# Nanobody mutations at the surface of a Pyrobaculum PaRep2b domain-containing protein

The binder, a nanobody, covers a patch of β-strands and adjoining loops on a PaRep2b domain-containing protein from an unclassified Pyrobaculum. This surface mixes aromatic and aliphatic side chains with charged ones. All structures and changes in binding described here are computed, and none is confirmed by measurement.

Target sequence, possibly a single domain: MEEGRSRSALRLVGLERDGVKVLDVKTEEKDDKLYVTLRAEVDGAAGEYKITFYREGSGARRLMFYVKGEEAVARVVKLVEVLTGERPSVAERPDGLTRIGGAGRHIDALARYEELREAIERWSNR

Starting nanobody: EVQLVESGGGLVQAGGSLRLSCVASGITSIQDPMAWYRQPPGNERDWVATIFENWELLADSVKGRFTVSRDNAKNTLYLQMNSLEPEDTATYYCWDFDLEIWGQGTLVTVSS

Predicted complex (target, then binder):
Amino acid sequence: MEEGRSRSALRLVGLERDGVKVLDVKTEEKDDKLYVTLRAEVDGAAGEYKITFYREGSGARRLMFYVKGEEAVARVVKLVEVLTGERPSVAERPDGLTRIGGAGRHIDALARYEELREAIERWSNR
Amino acid sequence: EVQLVESGGGLVQAGGSLRLSCVASGITSIQDPMAWYRQPPGNERDWVATIFENWELLADSVKGRFTVSRDNAKNTLYLQMNSLEPEDTATYYCWDFDLEIWGQGTLVTVSS
């Protein structure tokens, strides 16, 4: 897109693309973390998706989800790919949950959405 | 600063029961999910139980003997351990998935 248009925020609430429909978003900054809760439908299934943004010891920006079950994993993977254009990492754990992770590229893509931009920029500049 | 503190460990005879607690300090509430792990002497940490939403997930070795629960009002995770066996001897740790931190552990020793 053109430079002027790329500086305009994309709208996250009301987005409907590839089976993903975003209904609401809430953000909360606490300590060194940013928490984003999306209410969305993914392939017709309504759900609530809690994203935790954190920094590694190196300072690298990361995000994560914890989910249970193959269907929930598939929905979160699709949600992230649709919203960011990048696939997340997926790691099964011995404790019965799956960790889905993203890096700076995913976070930068999410920061393009108007509803998230200020919170992500504020958290990033800490 | 957030810390997880386990308690309730001790020495118990085989066949006995113990209830472990895990509380967080430095935060107003803990959230789903949470887990218990244990580390037997000289071995690696093994998963024991996970609580997530309405799910109670248990390792095969403890099914029917252990249960995991939480009291949201008290910000406390519990592990109820019944029919204890010497193989259950370990340091028990709680794990918070959101914070990705471990507690300091509580020792359970089961004597034959």

Numbering is sequential along each chain and follows no antibody scheme. All mutations are in the binder, and each variant is built on the current lead, initially the starting design.

## 1. CDR1 and CDR3

The verdict on Gln31→Asn/Phe97→Leu/Asp98→Asn/Glu100→Arg is that binding is likely far worse. No reliable pose emerges. In the lead, binder Gln31 only grazes target Lys50, Phe97 packs against target Tyr66, Arg93, Asp95 and Leu97, and Asp98 hydrogen-bonds to target Tyr35 and Thr52. Binder Glu100 forms a salt bridge with target Arg99, so reversing its charge may contribute.

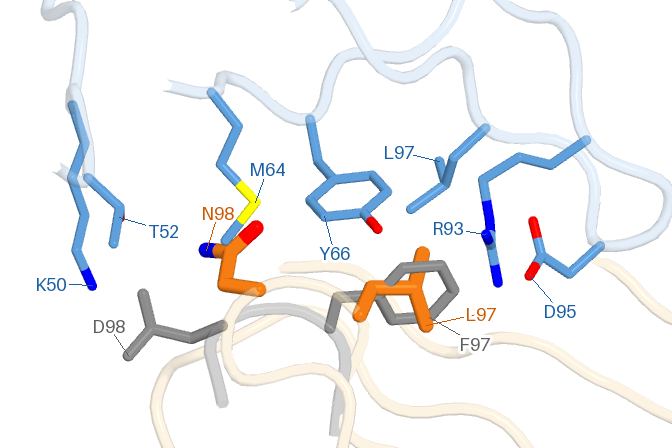
Phe97→Leu/Asp98→Asn is laid onto the earlier pose near target Thr52, Tyr66 and Arg93, with old side chains gray, new ones orange and target residues blue. Only one of the repeated predictions is pictured each time, with dashes for its possible hydrogen bonds; the discussion ignores those that don't recur across predictions.

## 2. All three CDRs

Following Pro33→Leu/Thr50→Asn/Phe52→Thr/Phe97→Ile, the complex is predicted to show severely impaired binding. All four original side chains touch target Leu97, and binder Thr50 also hydrogen-bonds to the backbone of target Asp95. Disturbing this largely nonpolar cluster may explain why no dependable pose is found.

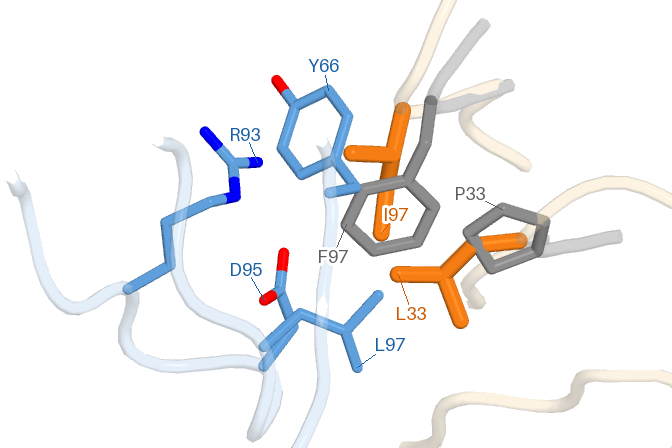
Pro33→Leu/Phe97→Ile is overlaid on the earlier pose beside target Tyr66, Arg93 and Leu97.

## 3. CDR1 and CDR2

If tested, Gln31→Gly/Pro33→Asp/Thr50→Ile/Phe52→Asp is expected to come out far behind the current lead. Its placement is unresolved. Carboxylates replace binder Pro33 and Phe52, which both rest on target Leu97, and burying charge against leucine is generally costly.

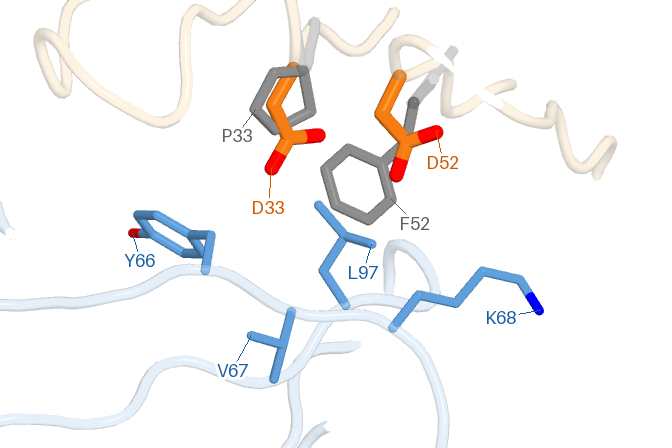
Pro33→Asp/Phe52→Asp is overlaid on the earlier pose beside target Val67, Lys68 and Leu97.

## 4. CDR2 and CDR3

After Leu57→Ile/Asp98→Met, the binder is predicted to hold the target more loosely than the current lead does. Binder residue 57 moves from target Lys68 and Gly96 to Asp95. Binder Met98 packs on target Lys50 and Tyr66 and reaches Thr52 through its backbone, but cannot reproduce the aspartate's side-chain hydrogen bonds. A new salt bridge from binder Asp32 to target Lys50 apparently does not compensate.

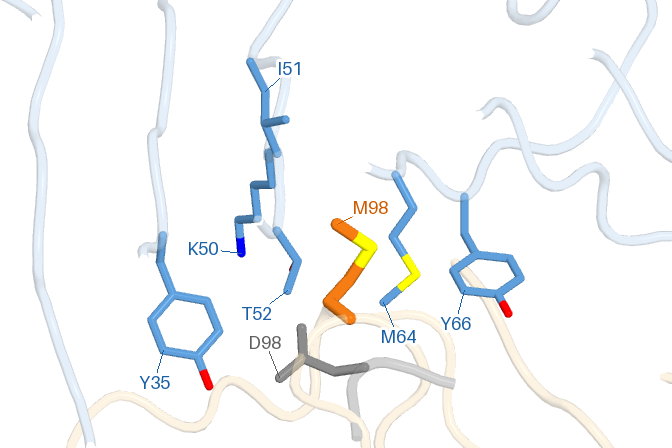
Asp98→Met is shown with target Tyr35, Lys50, Thr52 and Tyr66.

## 5. CDR2 and CDR3

Under Glu53→Gln/Trp55→Phe/Leu57→Phe/Asp98→Asn, the modelled interface becomes much weaker. In the lead, binder Trp55 and Leu57 lean on target Lys68, while Glu53 has no stable partner. The variant removes two negative charges from a binder facing a lysine-rich surface, but without a credible pose the cause remains open.

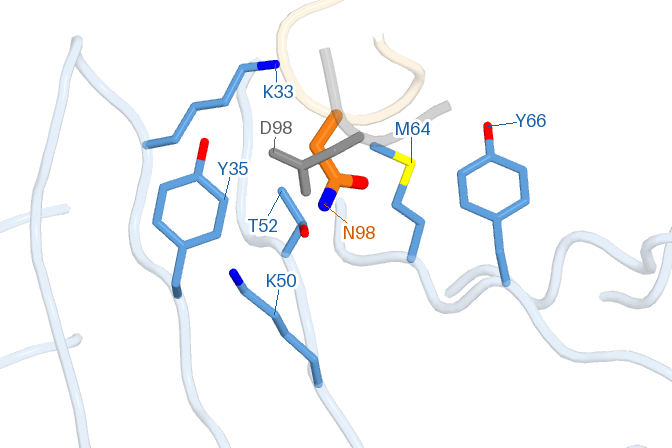
Asp98→Asn is shown with target Tyr35, Lys50 and Thr52.

## 6. CDR3

With Asp98→Tyr/Glu100→Asp present, the binder's hold is expected to loosen sharply. No convincing pose results. Tyrosine puts a bulky ring where aspartate bonded to target Tyr35 and Thr52, and the shorter acid at binder position 100 may struggle to reach target Tyr66 and Arg99.

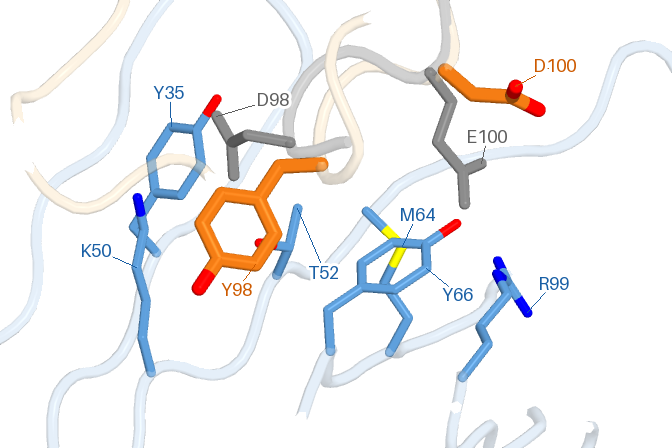
Asp98→Tyr/Glu100→Asp is overlaid on the earlier pose beside target Tyr35, Thr52, Tyr66 and Arg99.

## 7. CDR1 and CDR3

For Pro33→Leu/Asp98→Met, the prediction is much poorer binding. The binder cannot be placed with confidence. It gives up both the rigid proline against target Leu97 and the carboxylate bonded to target Tyr35 and Thr52, and the two effects cannot be separated.

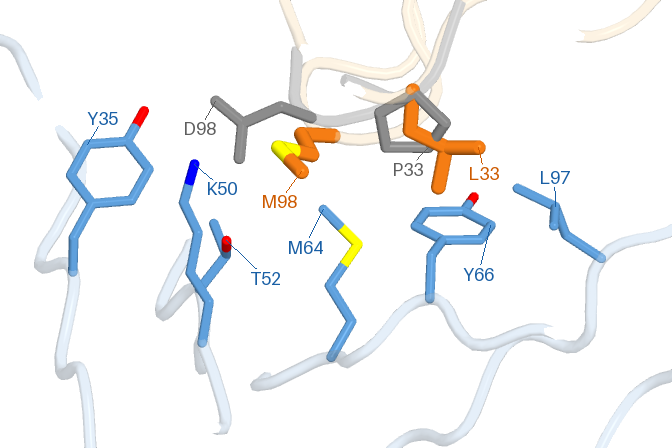
Pro33→Leu/Asp98→Met is overlaid on the earlier pose beside target Tyr35, Thr52 and Leu97.

## 8. CDR2 and CDR3

Following Phe52→Tyr/Phe97→Ser/Asp98→Gly/Glu100→Arg, the modelled complex shows impaired binding. The pose shifts, and binder Tyr52 packs on target Tyr66 and Leu97. Binder Ser97 hydrogen-bonds to target Arg93, and the Gly98 backbone to target Lys33, while Arg100 finds no lasting partner. Lost CDR3 packing and charge pairing probably outweigh a new salt bridge from binder Glu53 to target Lys50.

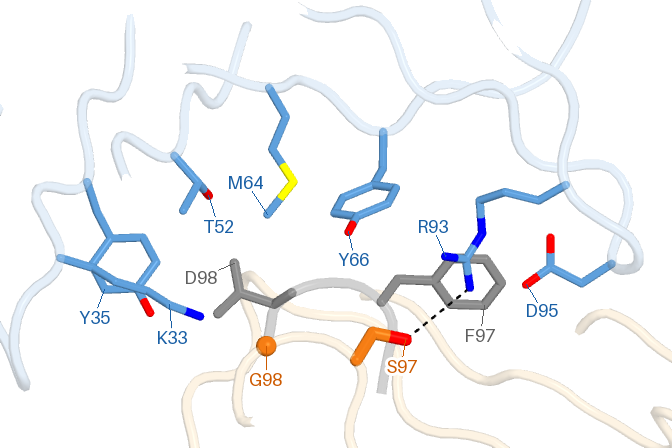
Phe97→Ser/Asp98→Gly is shown with target Lys33, Tyr66 and Arg93.

## 9. CDR3

If tested, Phe97→Asp is expected to come out about level with the current lead. In a shifted pose, the aspartate hydrogen-bonds to target Tyr66 and forms salt bridges with target Arg93 and Arg99, while binder Glu100 loses its bridge to the latter. Charge pairing seems to offset the lost aromatic packing. The starting design remains the lead.

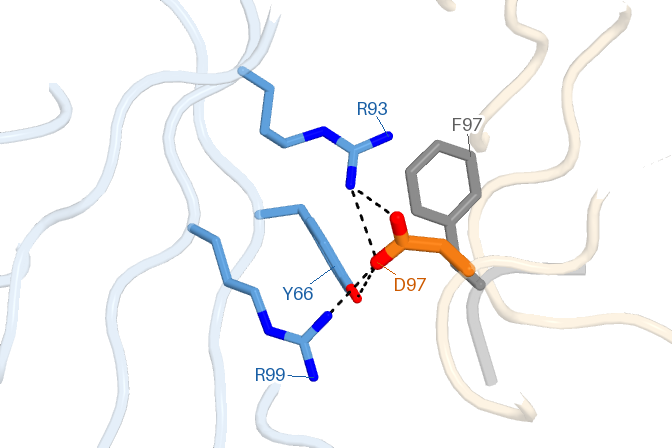
Phe97→Asp is shown with target Tyr66, Arg93 and Arg99, the old binder overlaid on the new pose.

## 10. CDR1 and CDR2

After Pro33→Leu/Leu57→Ile, the binder is predicted to hold on far more loosely than the current lead. The original residues touch target Leu97 and target Lys68 and Gly96, respectively. Both replacements are nonpolar, so altered shape may matter, although no trustworthy pose is available to show how.

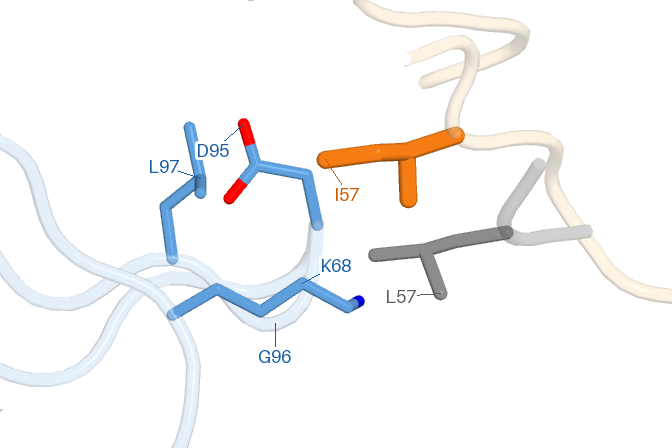
Leu57→Ile is shown with target Lys68, Asp95, Gly96 and Leu97.

## 11. CDR3

Under Leu99→Val/Glu100→Tyr, the computed interface weakens greatly. No firm pose emerges. Binder Leu99 only brushes target Lys33, whereas Glu100 engages target Met64, Tyr66 and Arg99. Removing the acid is the likelier cause, though it is not tested alone.

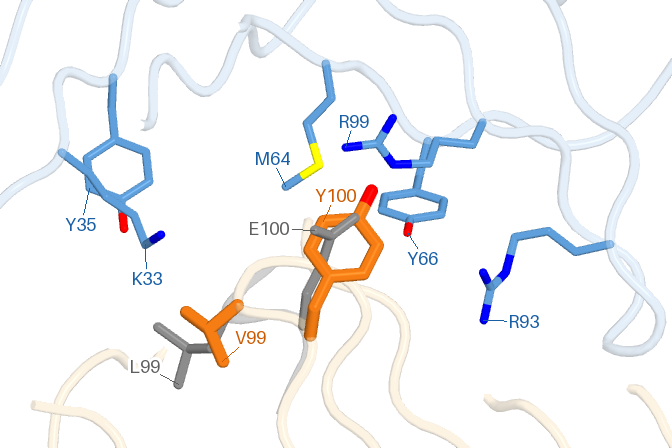
Leu99→Val/Glu100→Tyr is overlaid on the earlier pose beside target Lys33, Tyr66 and Arg99.

## 12. CDR2 and CDR3

With Phe52→His/Leu99→Arg present, the binder's hold is predicted to tighten. Binder Arg99 replaces a marginal contact with a salt bridge to target Asp31. Binder His52 gives up the phenylalanine's packing on target Val67, Lys68 and Leu97, while binder Trp55 gains contact with that leucine. The salt bridge is a plausible source of the gain, but neither mutation is isolated. This variant becomes the current lead.

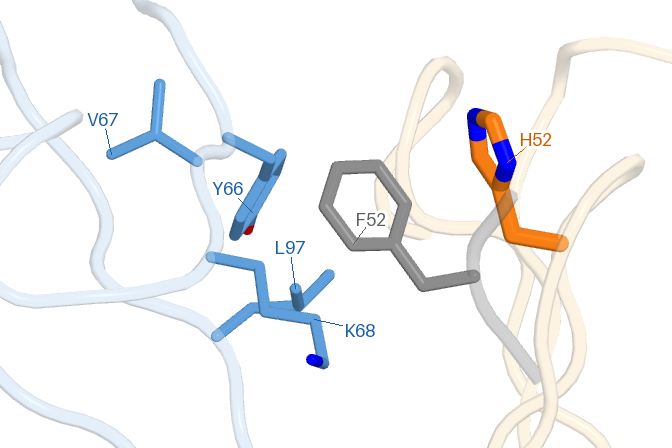
Phe52→His is shown with target Tyr66, Val67, Lys68 and Leu97.

## 13. CDR2

The verdict on Leu57→Ile is that binding is likely far worse. The side chain moves from target Lys68 to Leu97. Binder Pro33 trades target Leu97 for Tyr66, and binder framework Tyr37 loses its hydrogen bond and packing with target Asp95. In this pose, branching closer to the backbone appears to unsettle neighboring contacts.

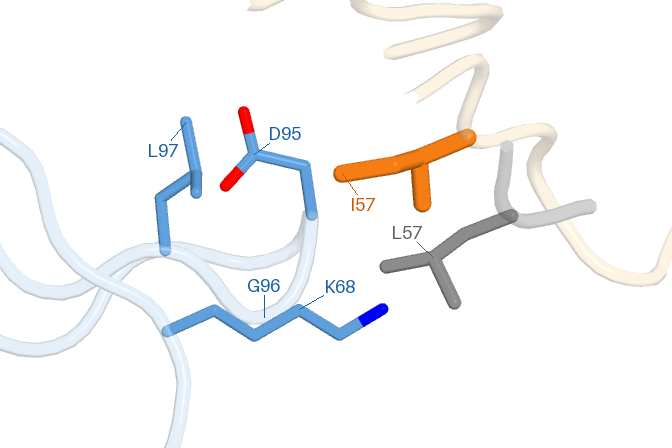
Leu57→Ile is shown with target Lys68, Asp95 and Leu97.

## 14. CDR2 and CDR3

Following Trp55→Phe/Phe97→Thr/Arg99→Asn/Glu100→Arg, the complex is predicted to show severely impaired binding. The pose shifts. Binder Phe55 retains the tryptophan's partners, but Thr97 only skims target Tyr66 and Arg93, and Asn99 loses the salt bridge to target Asp31. Binder Arg100 sits near target Arg99, probably turning attraction into repulsion.

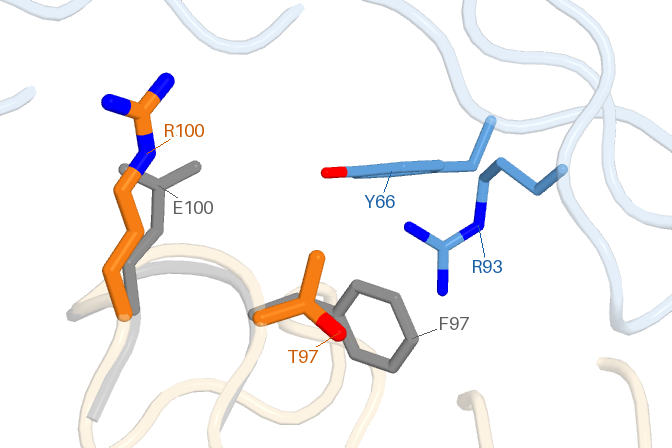
Phe97→Thr/Glu100→Arg is shown with target Tyr66 and Arg93, the old binder overlaid on the new pose.

## 15. CDR3

If tested, Asp98→Met is expected to fall far behind the current lead. Here the aspartate packs on target Tyr35 and forms a salt bridge with target Lys50. Methionine instead lies against target Thr52, Met64 and Tyr66, while binder Pro33 and Tyr37 lose target Leu97 and Asp95, respectively. In this background, the new packing seems too little to repay those losses.

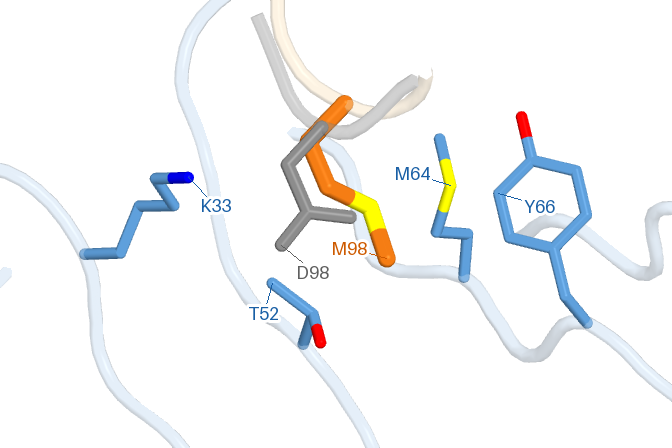
Asp98→Met is shown with target Thr52, Met64 and Tyr66, the old binder overlaid on the new pose.

## 16. All three CDRs

After Pro33→Leu/Leu58→Tyr/Phe97→Asp/Asp98→Met, the binder is predicted to hold the target more tightly than the current lead does. The pose shifts, and binder Leu33 packs on target Tyr66 and Arg93. Binder Asp97 bonds to target Tyr66, Arg93 and Arg99, Met98 lies against target Lys33, Thr52, Tyr54 and Met64, and position 58 still has no regular partner. Binder Asp32 gains target Lys33 and Tyr35, while binder Tyr37 loses target Asp95.

Moving the CDR3 acid from position 98 to 97 may support a pose that accommodates leucine and methionine, although no single mutation can be credited. All four are carried forward.

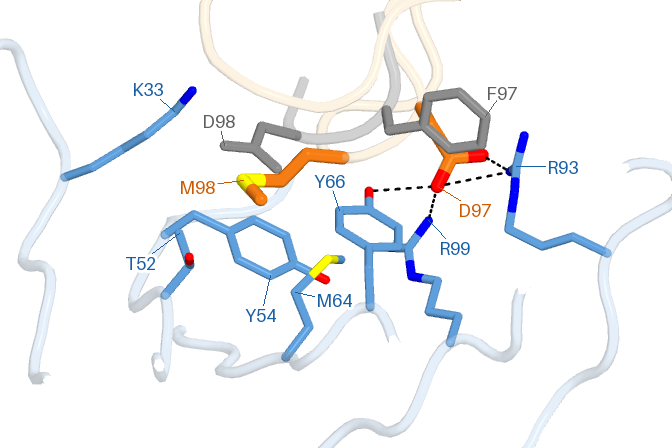
Phe97→Asp/Asp98→Met is shown with target Tyr54, Met64, Tyr66, Arg93 and Arg99, the old binder overlaid on the new pose.

## 17. CDR2

Under Leu57→Ile, the modelled interface becomes neither appreciably stronger nor weaker. Both isomers pack on target Asp95 and Leu97. The tolerance may reflect the new pose, in which binder Tyr37 has already let go of target Asp95. The lead keeps leucine.

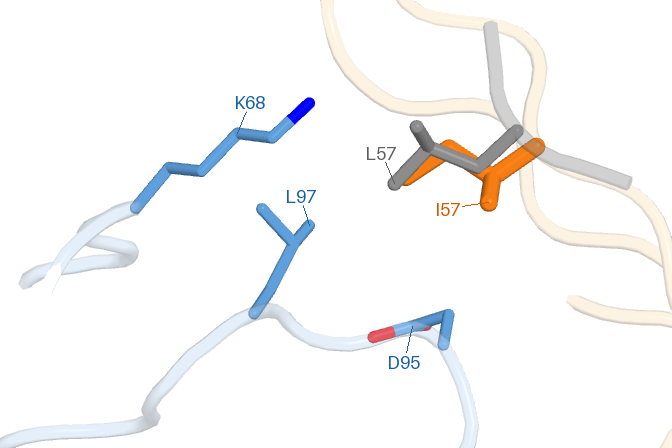
Leu57→Ile is shown with target Lys68, Asp95 and Leu97.

## 18. CDR2

With His52→Tyr present, the binder's hold is expected to tighten. Both rings pack on target Tyr66, so the direct contacts do not explain the gain. Elsewhere, binder Thr28, Ser29 and Asp32 add contacts with target Asp31, Lys30 and Tyr35, respectively, while binder Asp97 loses its backbone hydrogen bond to target Arg99. The larger ring may help seat CDR1. The mutation is retained.

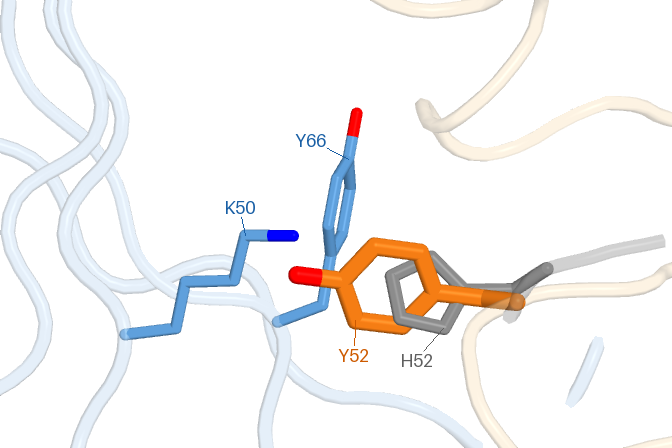
His52→Tyr is shown with target Lys50 and Tyr66.

## What the predictions favor at this surface

Variant 18 is the best design overall, with a confidently modelled interface and far better predicted binding than the start. It carries Pro33→Leu/Phe52→Tyr/Leu58→Tyr/Phe97→Asp/Asp98→Met/Leu99→Arg.

Final nanobody: EVQLVESGGGLVQAGGSLRLSCVASGITSIQDLMAWYRQPPGNERDWVATIYENWELYADSVKGRFTVSRDNAKNTLYLQMNSLEPEDTATYYCWDDMREIWGQGTLVTVSS

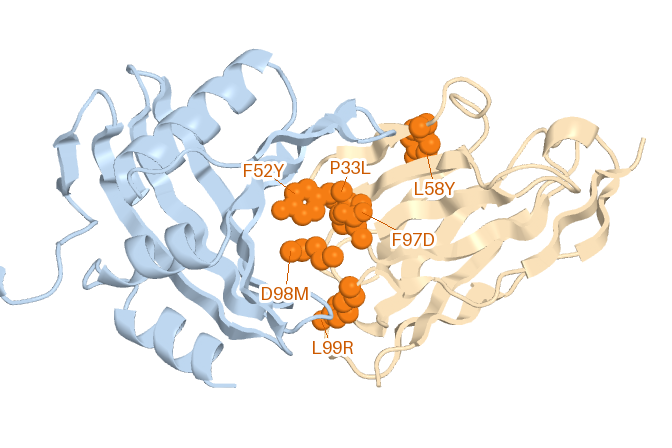
The final complex has the target in pale blue, the binder in pale orange and side chains that differ from the start as orange spheres.

The predictions favor nonpolar and aromatic packing around target Tyr66, supplied by binder Leu33, Tyr52, Trp55 and Met98, with the methionine extending to target Tyr54 and Met64. Binder Trp47, Thr50 and Leu57 cover the target stretch from Pro94 to Leu97, with the threonine hydrogen-bonding to Asp95.

Complementary charges surround this core. Binder Asp97 faces target Arg93 and Arg99, binder Asp32 pairs with target Lys33, and binder Glu53 with target Lys50. Binder Arg99 meets the target's acidic loop, at Asp32 in the final model, although it also lies close to the like-charged target Lys33.

The predictions argue against leaving target Arg99 without an acidic partner or placing arginine at binder position 100. Leu33 and Met98 are favored only in the combination that includes Asp97 and Tyr58, and isoleucine at binder position 57 is at best neutral. Even a conservative mutation therefore needs judging within the pose it will occupy.